Mutating a nanobody against the chemotaxis protein CheW

The target, CheW: MAQQHASKKKTAAEELTQVCSVRLGDTLYGIPIRHILEIVGGARTQQVPLAPEFVGGLLHYRGDVLTTVSLRRVLDMPLNLATQDLLVIEHPAGCFGLLVDRVMEVRTVSSADFEPNPSTVSKQRNGLFAGAYKLDGGLMVMLNPGCLEPMRQAMACE

The starting nanobody: QVQLVESGGGLVQAGGSLRLSCAASGRTDSIFFMGWFRQAQGKEREFVATINLFTDRTYYTNSVKGRFTISRDDATNTVYLQMNSLKPEDTAIYYCAAKSPRGRGYATEPEGYDYWGQGTQVTVSS

Structure prediction before any mutation:
Amino acid sequence: MAQQHASKKKTAAEELTQVCSVRLGDTLYGIPIRHILEIVGGARTQQVPLAPEFVGGLLHYRGDVLTTVSLRRVLDMPLNLATQDLLVIEHPAGCFGLLVDRVMEVRTVSSADFEPNPSTVSKQRNGLFAGAYKLDGGLMVMLNPGCLEPMRQAMACE
Amino acid sequence: QVQLVESGGGLVQAGGSLRLSCAASGRTDSIFFMGWFRQAQGKEREFVATINLFTDRTYYTNSVKGRFTISRDDATNTVYLQMNSLKPEDTAIYYCAAKSPRGRGYATEPEGYDYWGQGTQVTVSS
Repeated sequence: MAQQHASKKKTAAEELTQVCSVRLGDTLYGIPIRHILEIVGGARTQQVPLAPEFVGGLLHYRGDVLTTVSLRRVLDMPLNLATQDLLVIEHPAGCFGLLVDRVMEVRTVSSADFEPNPSTVSKQRNGLFAGAYKLDGGLMVMLNPGCLEPMRQAMACE
Repeated sequence: QVQLVESGGGLVQAGGSLRLSCAASGRTDSIFFMGWFRQAQGKEREFVATINLFTDRTYYTNSVKGRFTISRDDATNTVYLQMNSLKPEDTAIYYCAAKSPRGRGYATEPEGYDYWGQGTQVTVSS
């Protein structure tokens, strides 16, 4: 981690953020690491008949039953048959699971590479998207994990 | 890949202390948890302690809470297990392990861990 506070008068202070990158199809998404309690490759969930479309099933985590949210379903993507990876997300409303195609890595990103949402994107899906970071080879679209909480998703489906 | 090297094992009297170290090298930027497991003769490998490398949250099996402390040194990619008030039941081979996103279990399960050290013997005599 490099800090350039005194290097140049014109340089604004850069903010560095650690982000867990995940893949859905061909798109890379990011979630701030501070919200992530656990990562499980190839997670299995218990299916819930008649559950809302966004629900990926239930899982047991440290003595609790958590609802999982399918990021594909939230984004209106077709489900794939491959086993999904799981992130356990901590949120003030409670913990929940997030299912993604694949968890990639933890990256450190700089505010200097940040691109805010276009105006047409800023209101999509109740503010789910939090801008993007430019990376080598493309963008990583940032997610607001609070917008993925199951109760918030249930309300959005209405 | 990631290589894990343990040190600090040995023979100690009941009530004594040992400090285990685990140095990680290689592609360590993908490691989410580092922890300790142990295997006593004739038993299955069991969880001891683990630390989330980004949040510093720690987790312990019940039998070691209050006696063992896991910690880390960011500068050297090293994780420590301070073991105090050792008992004969703590006798085992202690393994360092590291978990990437590919692990198919939770951080308190051996299945969650992709990389393992060779193990170091801890023997607690009466």

The site centres on a CheW strand running from Leu37 to Val40, followed by a loop at Gly41. Around it lie the target's helical Ile33 and two more strand segments, Leu59 to Tyr61 and Arg102 to Val106. The nanobody approaches with all three binding loops, CDR1, CDR2 and CDR3.

Numbering is sequential along each chain, with no antibody scheme, and residues belong to the binder unless assigned to the target. Each variant is compared with the template, the best design so far. All structures and binding outcomes here are computed, not measured.

1. Q: Would p.Phe32Met likely compromise the binder's hold on the target? A: Yes, the predicted hold is weaker. In CDR1, Phe32 rests against target Ile33, Ile36, Ile39 and Val106, of which methionine keeps only Ile39. Pro101 also loses its contacts with target Gly41 and Val103. In this setting, the flexible chain seems to cover the hydrophobic patch less well than the ring.

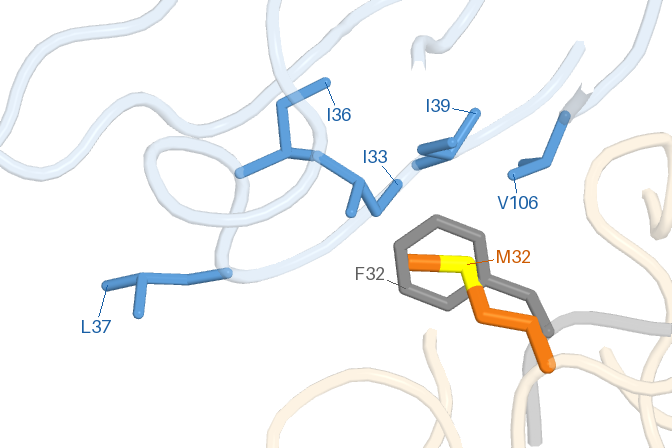
The p.Phe32Met site, with the old side chain gray, the new one orange, and target residues including Ile33, Ile39 and Val106 blue. Each close-up shows one of several predicted models, with close polar atoms joined by dashes; a bond that most other predictions lack is treated as absent in the text.

2. Q: Is the nanobody a worse binder than the template after p.Tyr106Arg? A: Yes, it is predicted to bind far worse. Tyr106 in CDR3 lies against target Glu38, Val40, Leu59 and Tyr61. Arginine gives up the last two, the binder shifts, and Pro101 again loses its contacts. A charged chain is probably a poor substitute for a flat ring on this largely nonpolar surface.

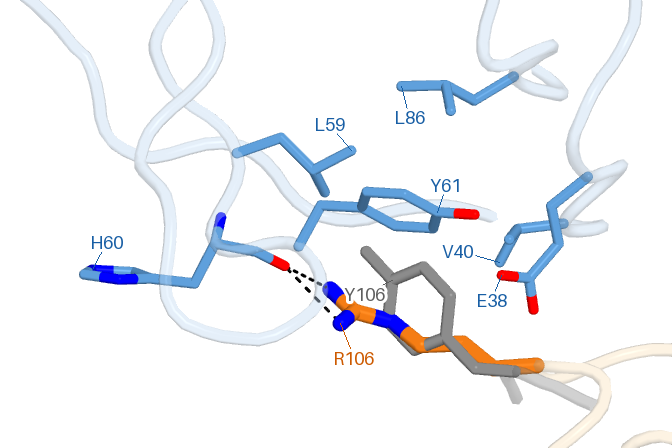
Mutation p.Tyr106Arg beside target Glu38, Val40, Leu59 and Tyr61.

3. Q: Does p.Lys99His + p.Gly105Ile strengthen the binder's grip? A: No, modelled binding gets much weaker. In the template's CDR3, Lys99 hydrogen-bonds to the backbone of target Ile39, while Gly105 grazes target Ile39 and Val40. The variant cannot be placed reliably. Histidine may be too short for that bond, or isoleucine may crowd the strand.

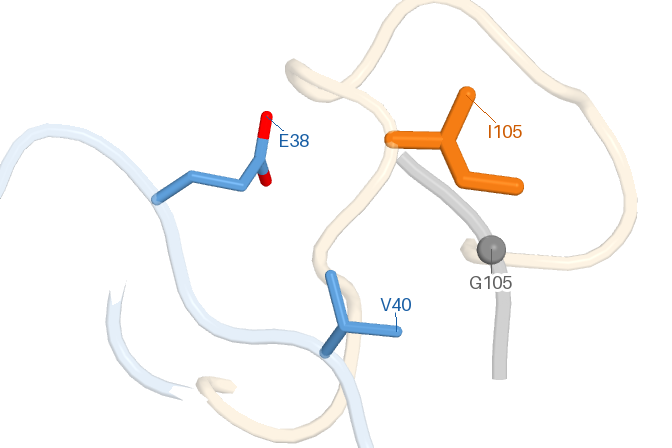
Mutation p.Gly105Ile, overlaid on the template's pose, near target Glu38 and Val40.

4. Q: Is p.Asn52Tyr + p.Arg57His + p.Pro101Tyr something I'd regret ordering? A: Probably; predicted binding is far worse, with no dependable pose. In the template, CDR2's Asn52 skims the surface, Arg57 forms a salt bridge with target Glu90, and CDR3's Pro101 touches target Val103. Losing the charge or fitting in two bulky rings could each be responsible.

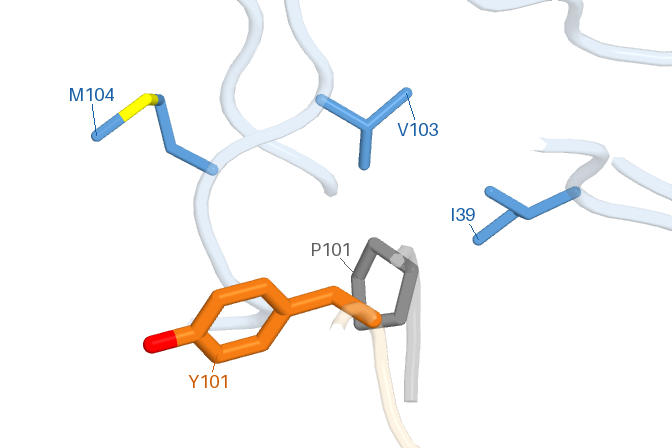
Mutation p.Pro101Tyr with target Ile39, Val103 and Met104.

5. Q: Is the p.Ser30Asn + p.Ala107Met variant a stronger binder? A: Yes, it is predicted to be stronger, and it becomes the template. Ser30 in CDR1 has no steady partner, whereas asparagine meets target Glu105 and hydrogen-bonds to the backbone of target Val106. In CDR3, Met107 keeps alanine's backbone hydrogen bond to target Glu38 and also leans against that residue. Either gain could explain the improvement.

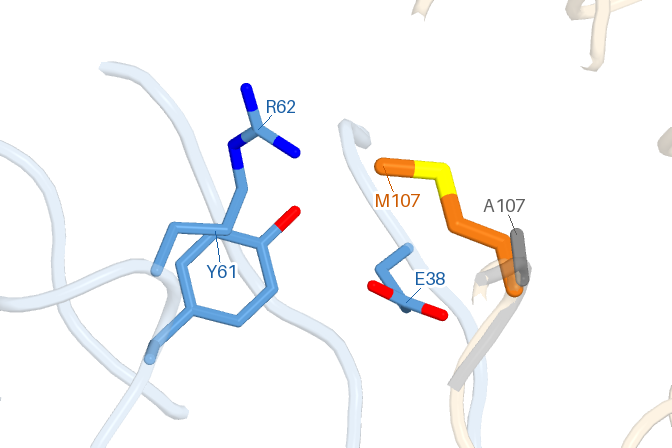
Mutation p.Ala107Met beside target Glu38, Tyr61 and Arg62.

6. Q: May I ask whether p.Phe32Arg + p.Gly105Phe is bad news for binding? A: Yes, very bad news in the prediction, which yields no trustworthy complex. Arginine brings a charge to where Phe32 meets target Ile33, Ile39 and Val106, and phenylalanine adds a ring where Gly105 sits close to the central strand. Both are plausible causes.

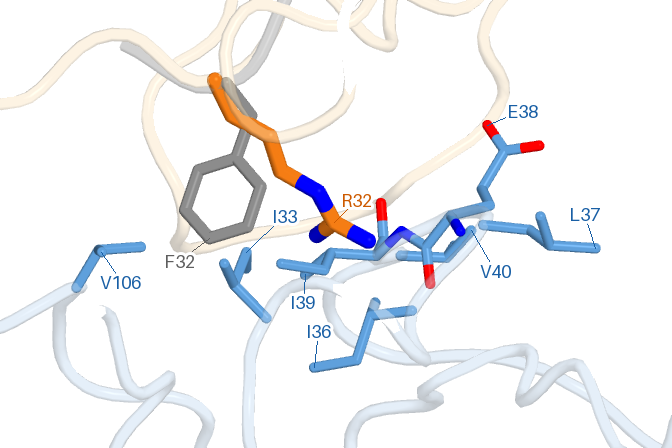
Mutation p.Phe32Arg, overlaid on the template's pose, among target Ile33, Ile39 and Val106.

7. Q: Would p.Arg102Thr be likely to loosen the binder's hold? A: Unlikely; the computed hold stays about the same, and the template is kept. The binder's Arg102, in CDR3, forms a salt bridge with target Asp85 but also sits near the target's own Arg102. Threonine only brushes target Val103 and Met104. Losing an attraction and a repulsion together may roughly cancel out.

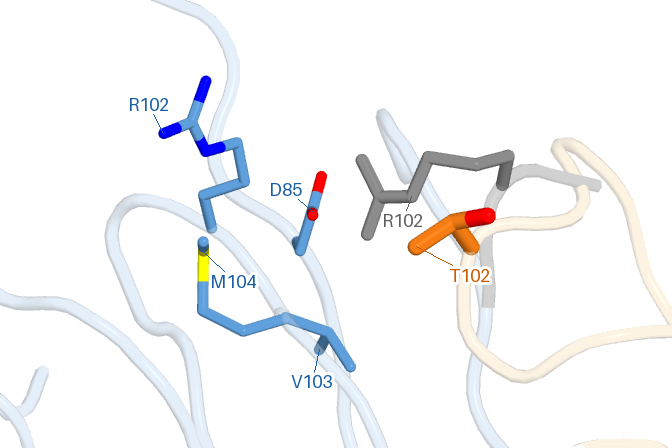
Mutation p.Arg102Thr with target Asp85, Arg102, Val103 and Met104.

8. Q: Does p.Phe54Gln + p.Pro101Asp + p.Gly103Leu leave a worse binder than the template? A: Yes, a far worse one by prediction, with no credible pose. In the template, CDR2's Phe54 covers target Ile33 and Val106, Pro101 touches target Val103, and Gly103 bonds backbone to backbone with target Gly41. Polar replacements probably suit those greasy contacts badly, though leucine could also distort CDR3.

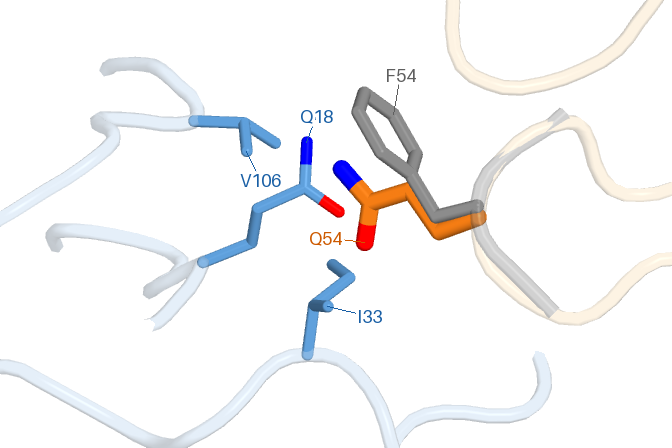
Mutation p.Phe54Gln, overlaid on the template's pose, near target Gln18, Ile33 and Val106.

9. Q: Does p.Phe32Met + p.Gly103Ser + p.Tyr106Phe strengthen the hold on CheW? A: Yes, predicted binding strengthens, and all three are carried forward. Without the hydroxyl, Phe106 adds target Leu59 to its contacts with target Glu38, Val40, Tyr61 and Leu86. Ser103 keeps the backbone bond to target Gly41, and the binder's Arg102 gains another. Met32 trades target Ile33 and Val106 for Glu38. Since it hurts alone in variant 1, its new companions may offset or accommodate it.

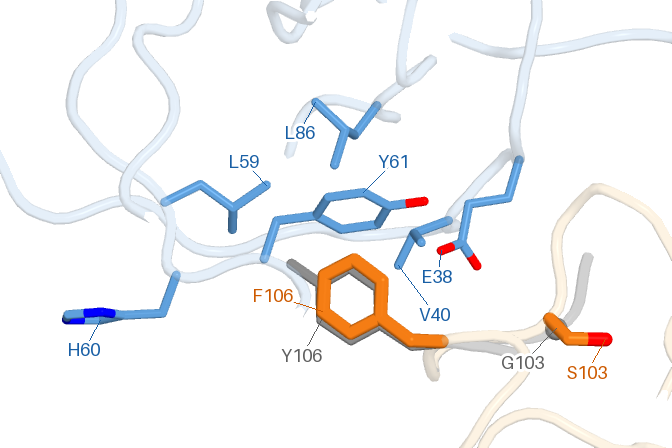
Mutations p.Tyr106Phe + p.Gly103Ser with target Val40, Leu59, Tyr61 and Leu86.

10. Q: Would I regret ordering p.Asn30Glu + p.Phe33Asp + p.Phe54Asp? A: Probably; expected binding falls sharply, and no reliable pose emerges. In the template, Asn30 bonds to the backbone of target Val106, Phe33 lies on target Glu38, and Phe54 covers target Ile33 and Val106. The three acids remove two rings and may be repelled by target Glu38 and Glu105.

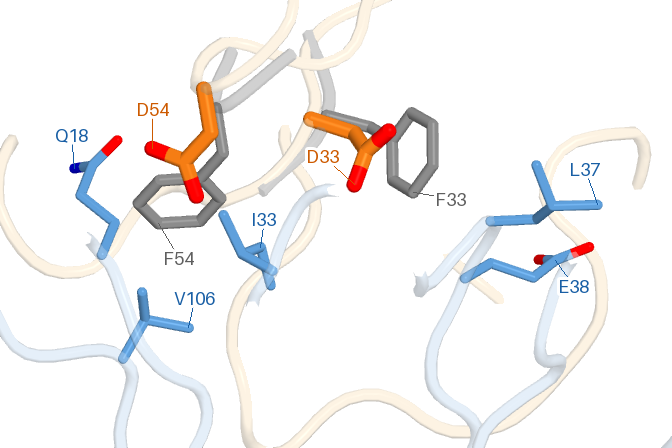
Mutations p.Phe54Asp + p.Phe33Asp, overlaid on the template's pose, near target Ile33, Glu38 and Val106.

11. Q: Is the p.Ser103Ala + p.Phe106Leu variant a stronger binder? A: No, it is modelled as weaker. Ala103 preserves the backbone bond to target Gly41, but Leu106 loses the ring's contacts with target Val40, Leu59 and Leu86. That smaller footprint is the likelier cause, and new contacts with target Gln4 and His5 do not make up the loss.

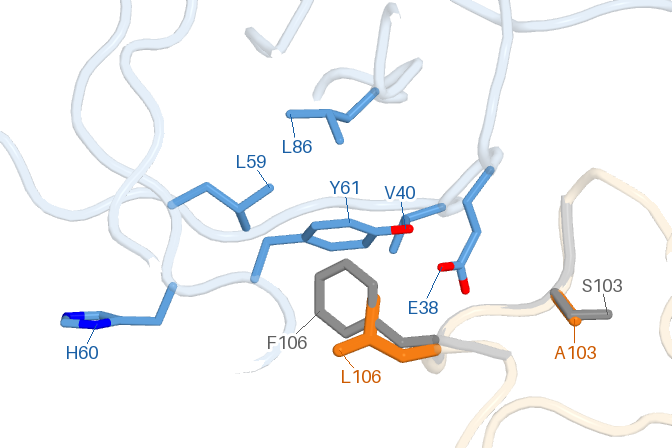
Mutations p.Phe106Leu + p.Ser103Ala with target Val40, Leu59, Tyr61 and Leu86.

12. Q: Is p.Phe54Pro + p.Tyr59Thr bad news for binding, if I may ask? A: Yes, the predicted loss is large. In CDR2, Pro54 holds on to target Ile33 but not Val106, and Thr59 hardly reaches target Arg62, where tyrosine rests. The binder's Arg102 also loses its bonds to target Gly41 and Asp85. Despite a little new packing elsewhere, the shorter side chains seem to unsettle the wider interface.

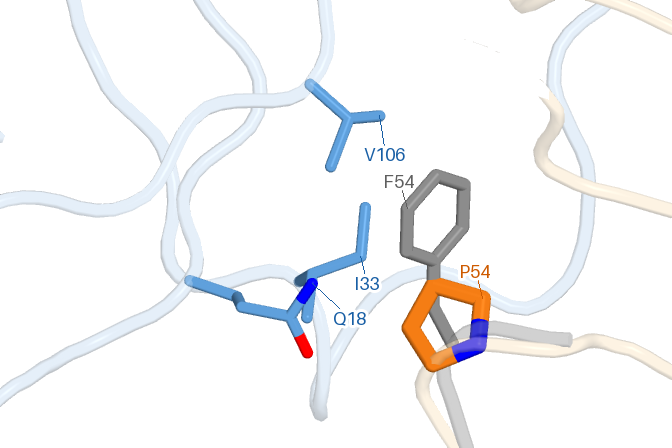
Mutation p.Phe54Pro beside target Gln18, Ile33 and Val106.

13. Q: Would p.Met107Lys likely compromise the hold? A: Yes, the computed hold weakens. Lysine gains a salt bridge with target Glu38 and a hydrogen bond to target Tyr61, but drops methionine's contact with target Arg62. Phe33, Tyr59 and Phe106 lose packing against target Glu38, Arg62 and Leu86, respectively. The new polar bonds may not repay that loss plus the cost of stripping water from a charge.

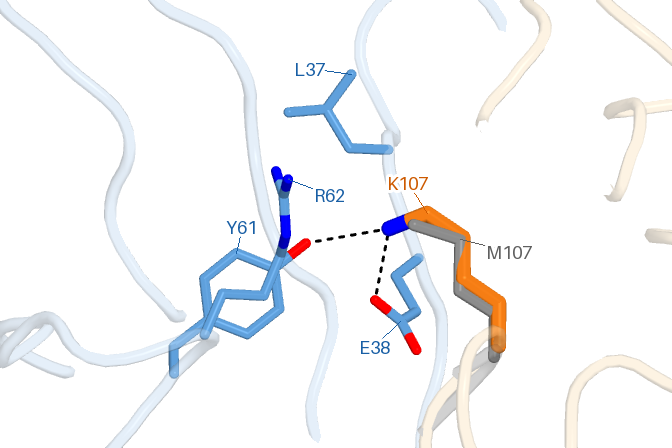
Mutation p.Met107Lys with target Glu38, Tyr61 and Arg62.

14. Q: Is the binder worse than the template after p.Phe54Met + p.Arg57Gly + p.Tyr59Asn? A: Yes, it is predicted to bind far worse, and its placement is uncertain. CDR2 gives up the ring on target Ile33 and Val106, the salt bridge to target Glu90, and the ring on target Arg62. Their separate costs cannot be untangled here.

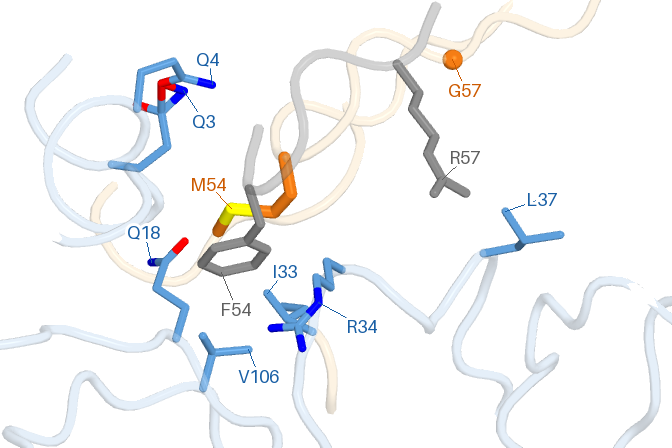
Mutations p.Phe54Met + p.Arg57Gly near target Ile33, Arg34, Leu37 and Val106.

15. Q: Does p.Asn30Ser + p.Met32Phe + p.Phe54Tyr tighten the grip? A: No, predicted binding gets weaker. Phe32 regains target Ile33 and Val106, and Tyr54 adds target Gln18. However, Ser30 loses the bond to the backbone of target Val106, the binder's Arg102 loses its backbone bond to target Gly41, and Phe106 leaves target Leu86. Those losses may outweigh the extra packing.

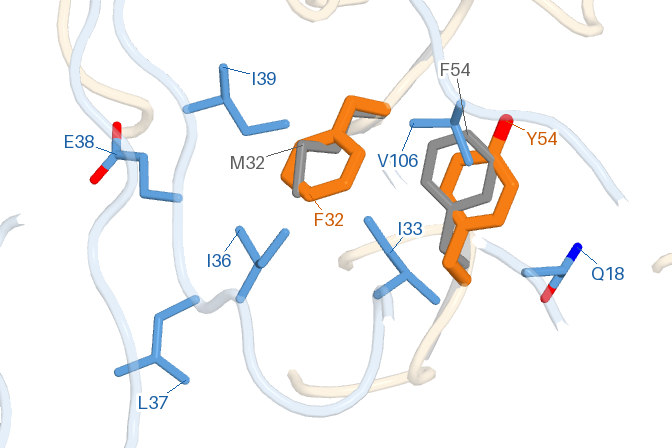
Mutations p.Met32Phe + p.Phe54Tyr among target Gln18, Ile33, Ile39 and Val106.

16. Q: Binding-wise, is p.Ser103Thr + p.Phe106Tyr an order I'd regret? A: Probably; modelled binding gets worse. Thr103 maintains the backbone bond to target Gly41, while Tyr106 loses target Leu59 and Leu86. The hydroxyl may sit awkwardly by those leucines, although threonine's branching could contribute too.

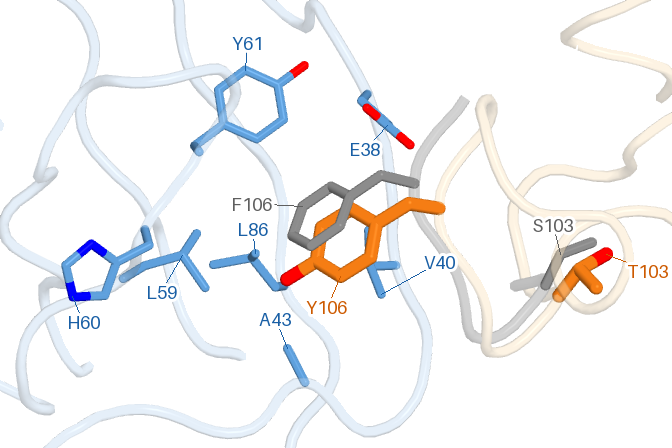
Mutations p.Phe106Tyr + p.Ser103Thr with target Val40, Leu59, Tyr61 and Leu86.

17. Q: Is the p.Pro101Leu variant a stronger binder? A: Yes, stronger by prediction, and it becomes the template. Pro101 touches only target Ile39, whereas leucine also reaches target Val103, Glu105 and Val106. Asn30 loses its hydrogen bond to target Val106, but a nonpolar side chain spanning two strands appears to be worth more.

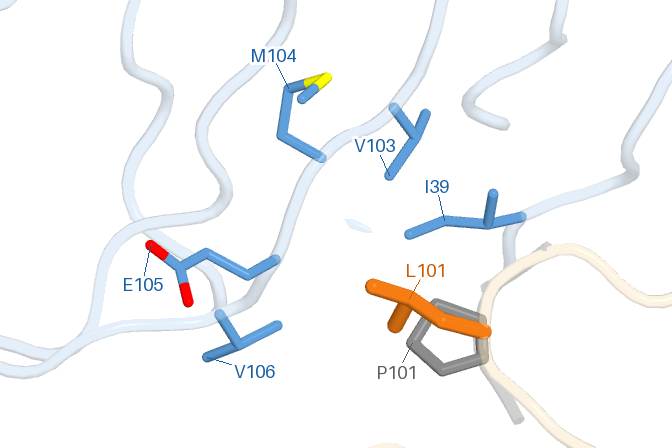
Mutation p.Pro101Leu among target Ile39, Val103, Glu105 and Val106.

18. Q: May I ask whether p.Arg104His is bad news for binding? A: No, the prediction is neither good nor bad, so the template stays. Arg104 in CDR3 only skims target Val40, Gly41 and Gly42. Histidine settles against target Gly41 and hydrogen-bonds to its backbone. The contacts do not explain why this brings no gain.

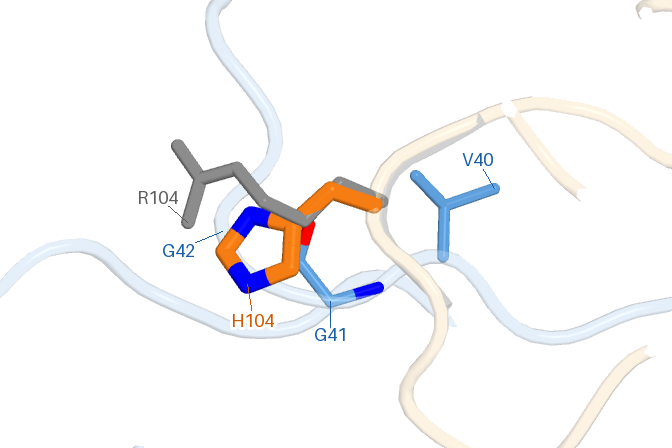
Mutation p.Arg104His beside target Val40, Gly41 and Gly42.

The best design overall is variant 17, which carries p.Ser30Asn + p.Phe32Met + p.Pro101Leu + p.Gly103Ser + p.Tyr106Phe + p.Ala107Met. It is predicted to bind far better than the starting nanobody, with a confidently modelled interface.

Its sequence: QVQLVESGGGLVQAGGSLRLSCAASGRTDNIMFMGWFRQAQGKEREFVATINLFTDRTYYTNSVKGRFTISRDDATNTVYLQMNSLKPEDTAIYYCAAKSLRSRGFMTEPEGYDYWGQGTQVTVSS

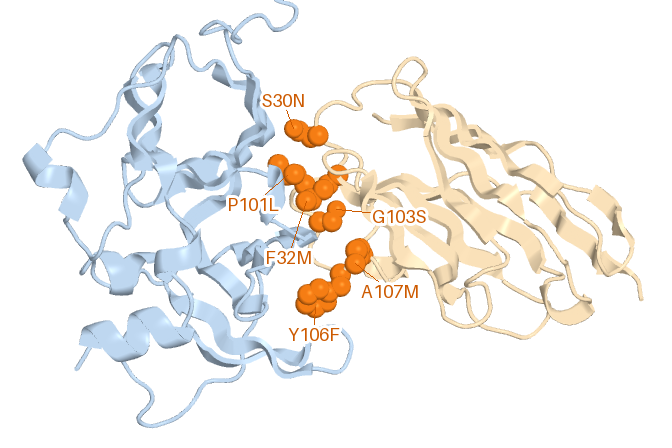
The whole final complex, with CheW pale blue, the nanobody pale orange, and side chains that differ from the start as orange spheres.

So what does CheW want from a binder? The predictions favor nonpolar packing around its central strand, led by CDR3. They prefer phenylalanine at 106 against target Val40, Leu59 and Tyr61, leucine at 101 between target Ile39 and Val103, and methionine over lysine at 107. Hydrogen bonds from the Lys99 side chain and the backbones of Ser103 and Met107 tie this loop to target Ile39, Gly41 and Glu38, respectively. Binder positions 102 and 104 each tolerate the one substitution tried.

In the other loops, the favored design keeps Phe54 on target Ile33 and Val106, Arg57 paired with target Glu90, Tyr59 on target Arg62, and Met32 and Phe33 along the central strand. The evidence for these comes mostly from combined mutations, and the value of Met32 may depend on the changes around it.

The predictions argue against putting charges on the hydrophobic patches, shrinking the ring at 106, stripping down CDR2 and, more tentatively, adding bulk at Gly105. They also favor judging the interface as a whole, since a new salt bridge or contact can come with losses elsewhere.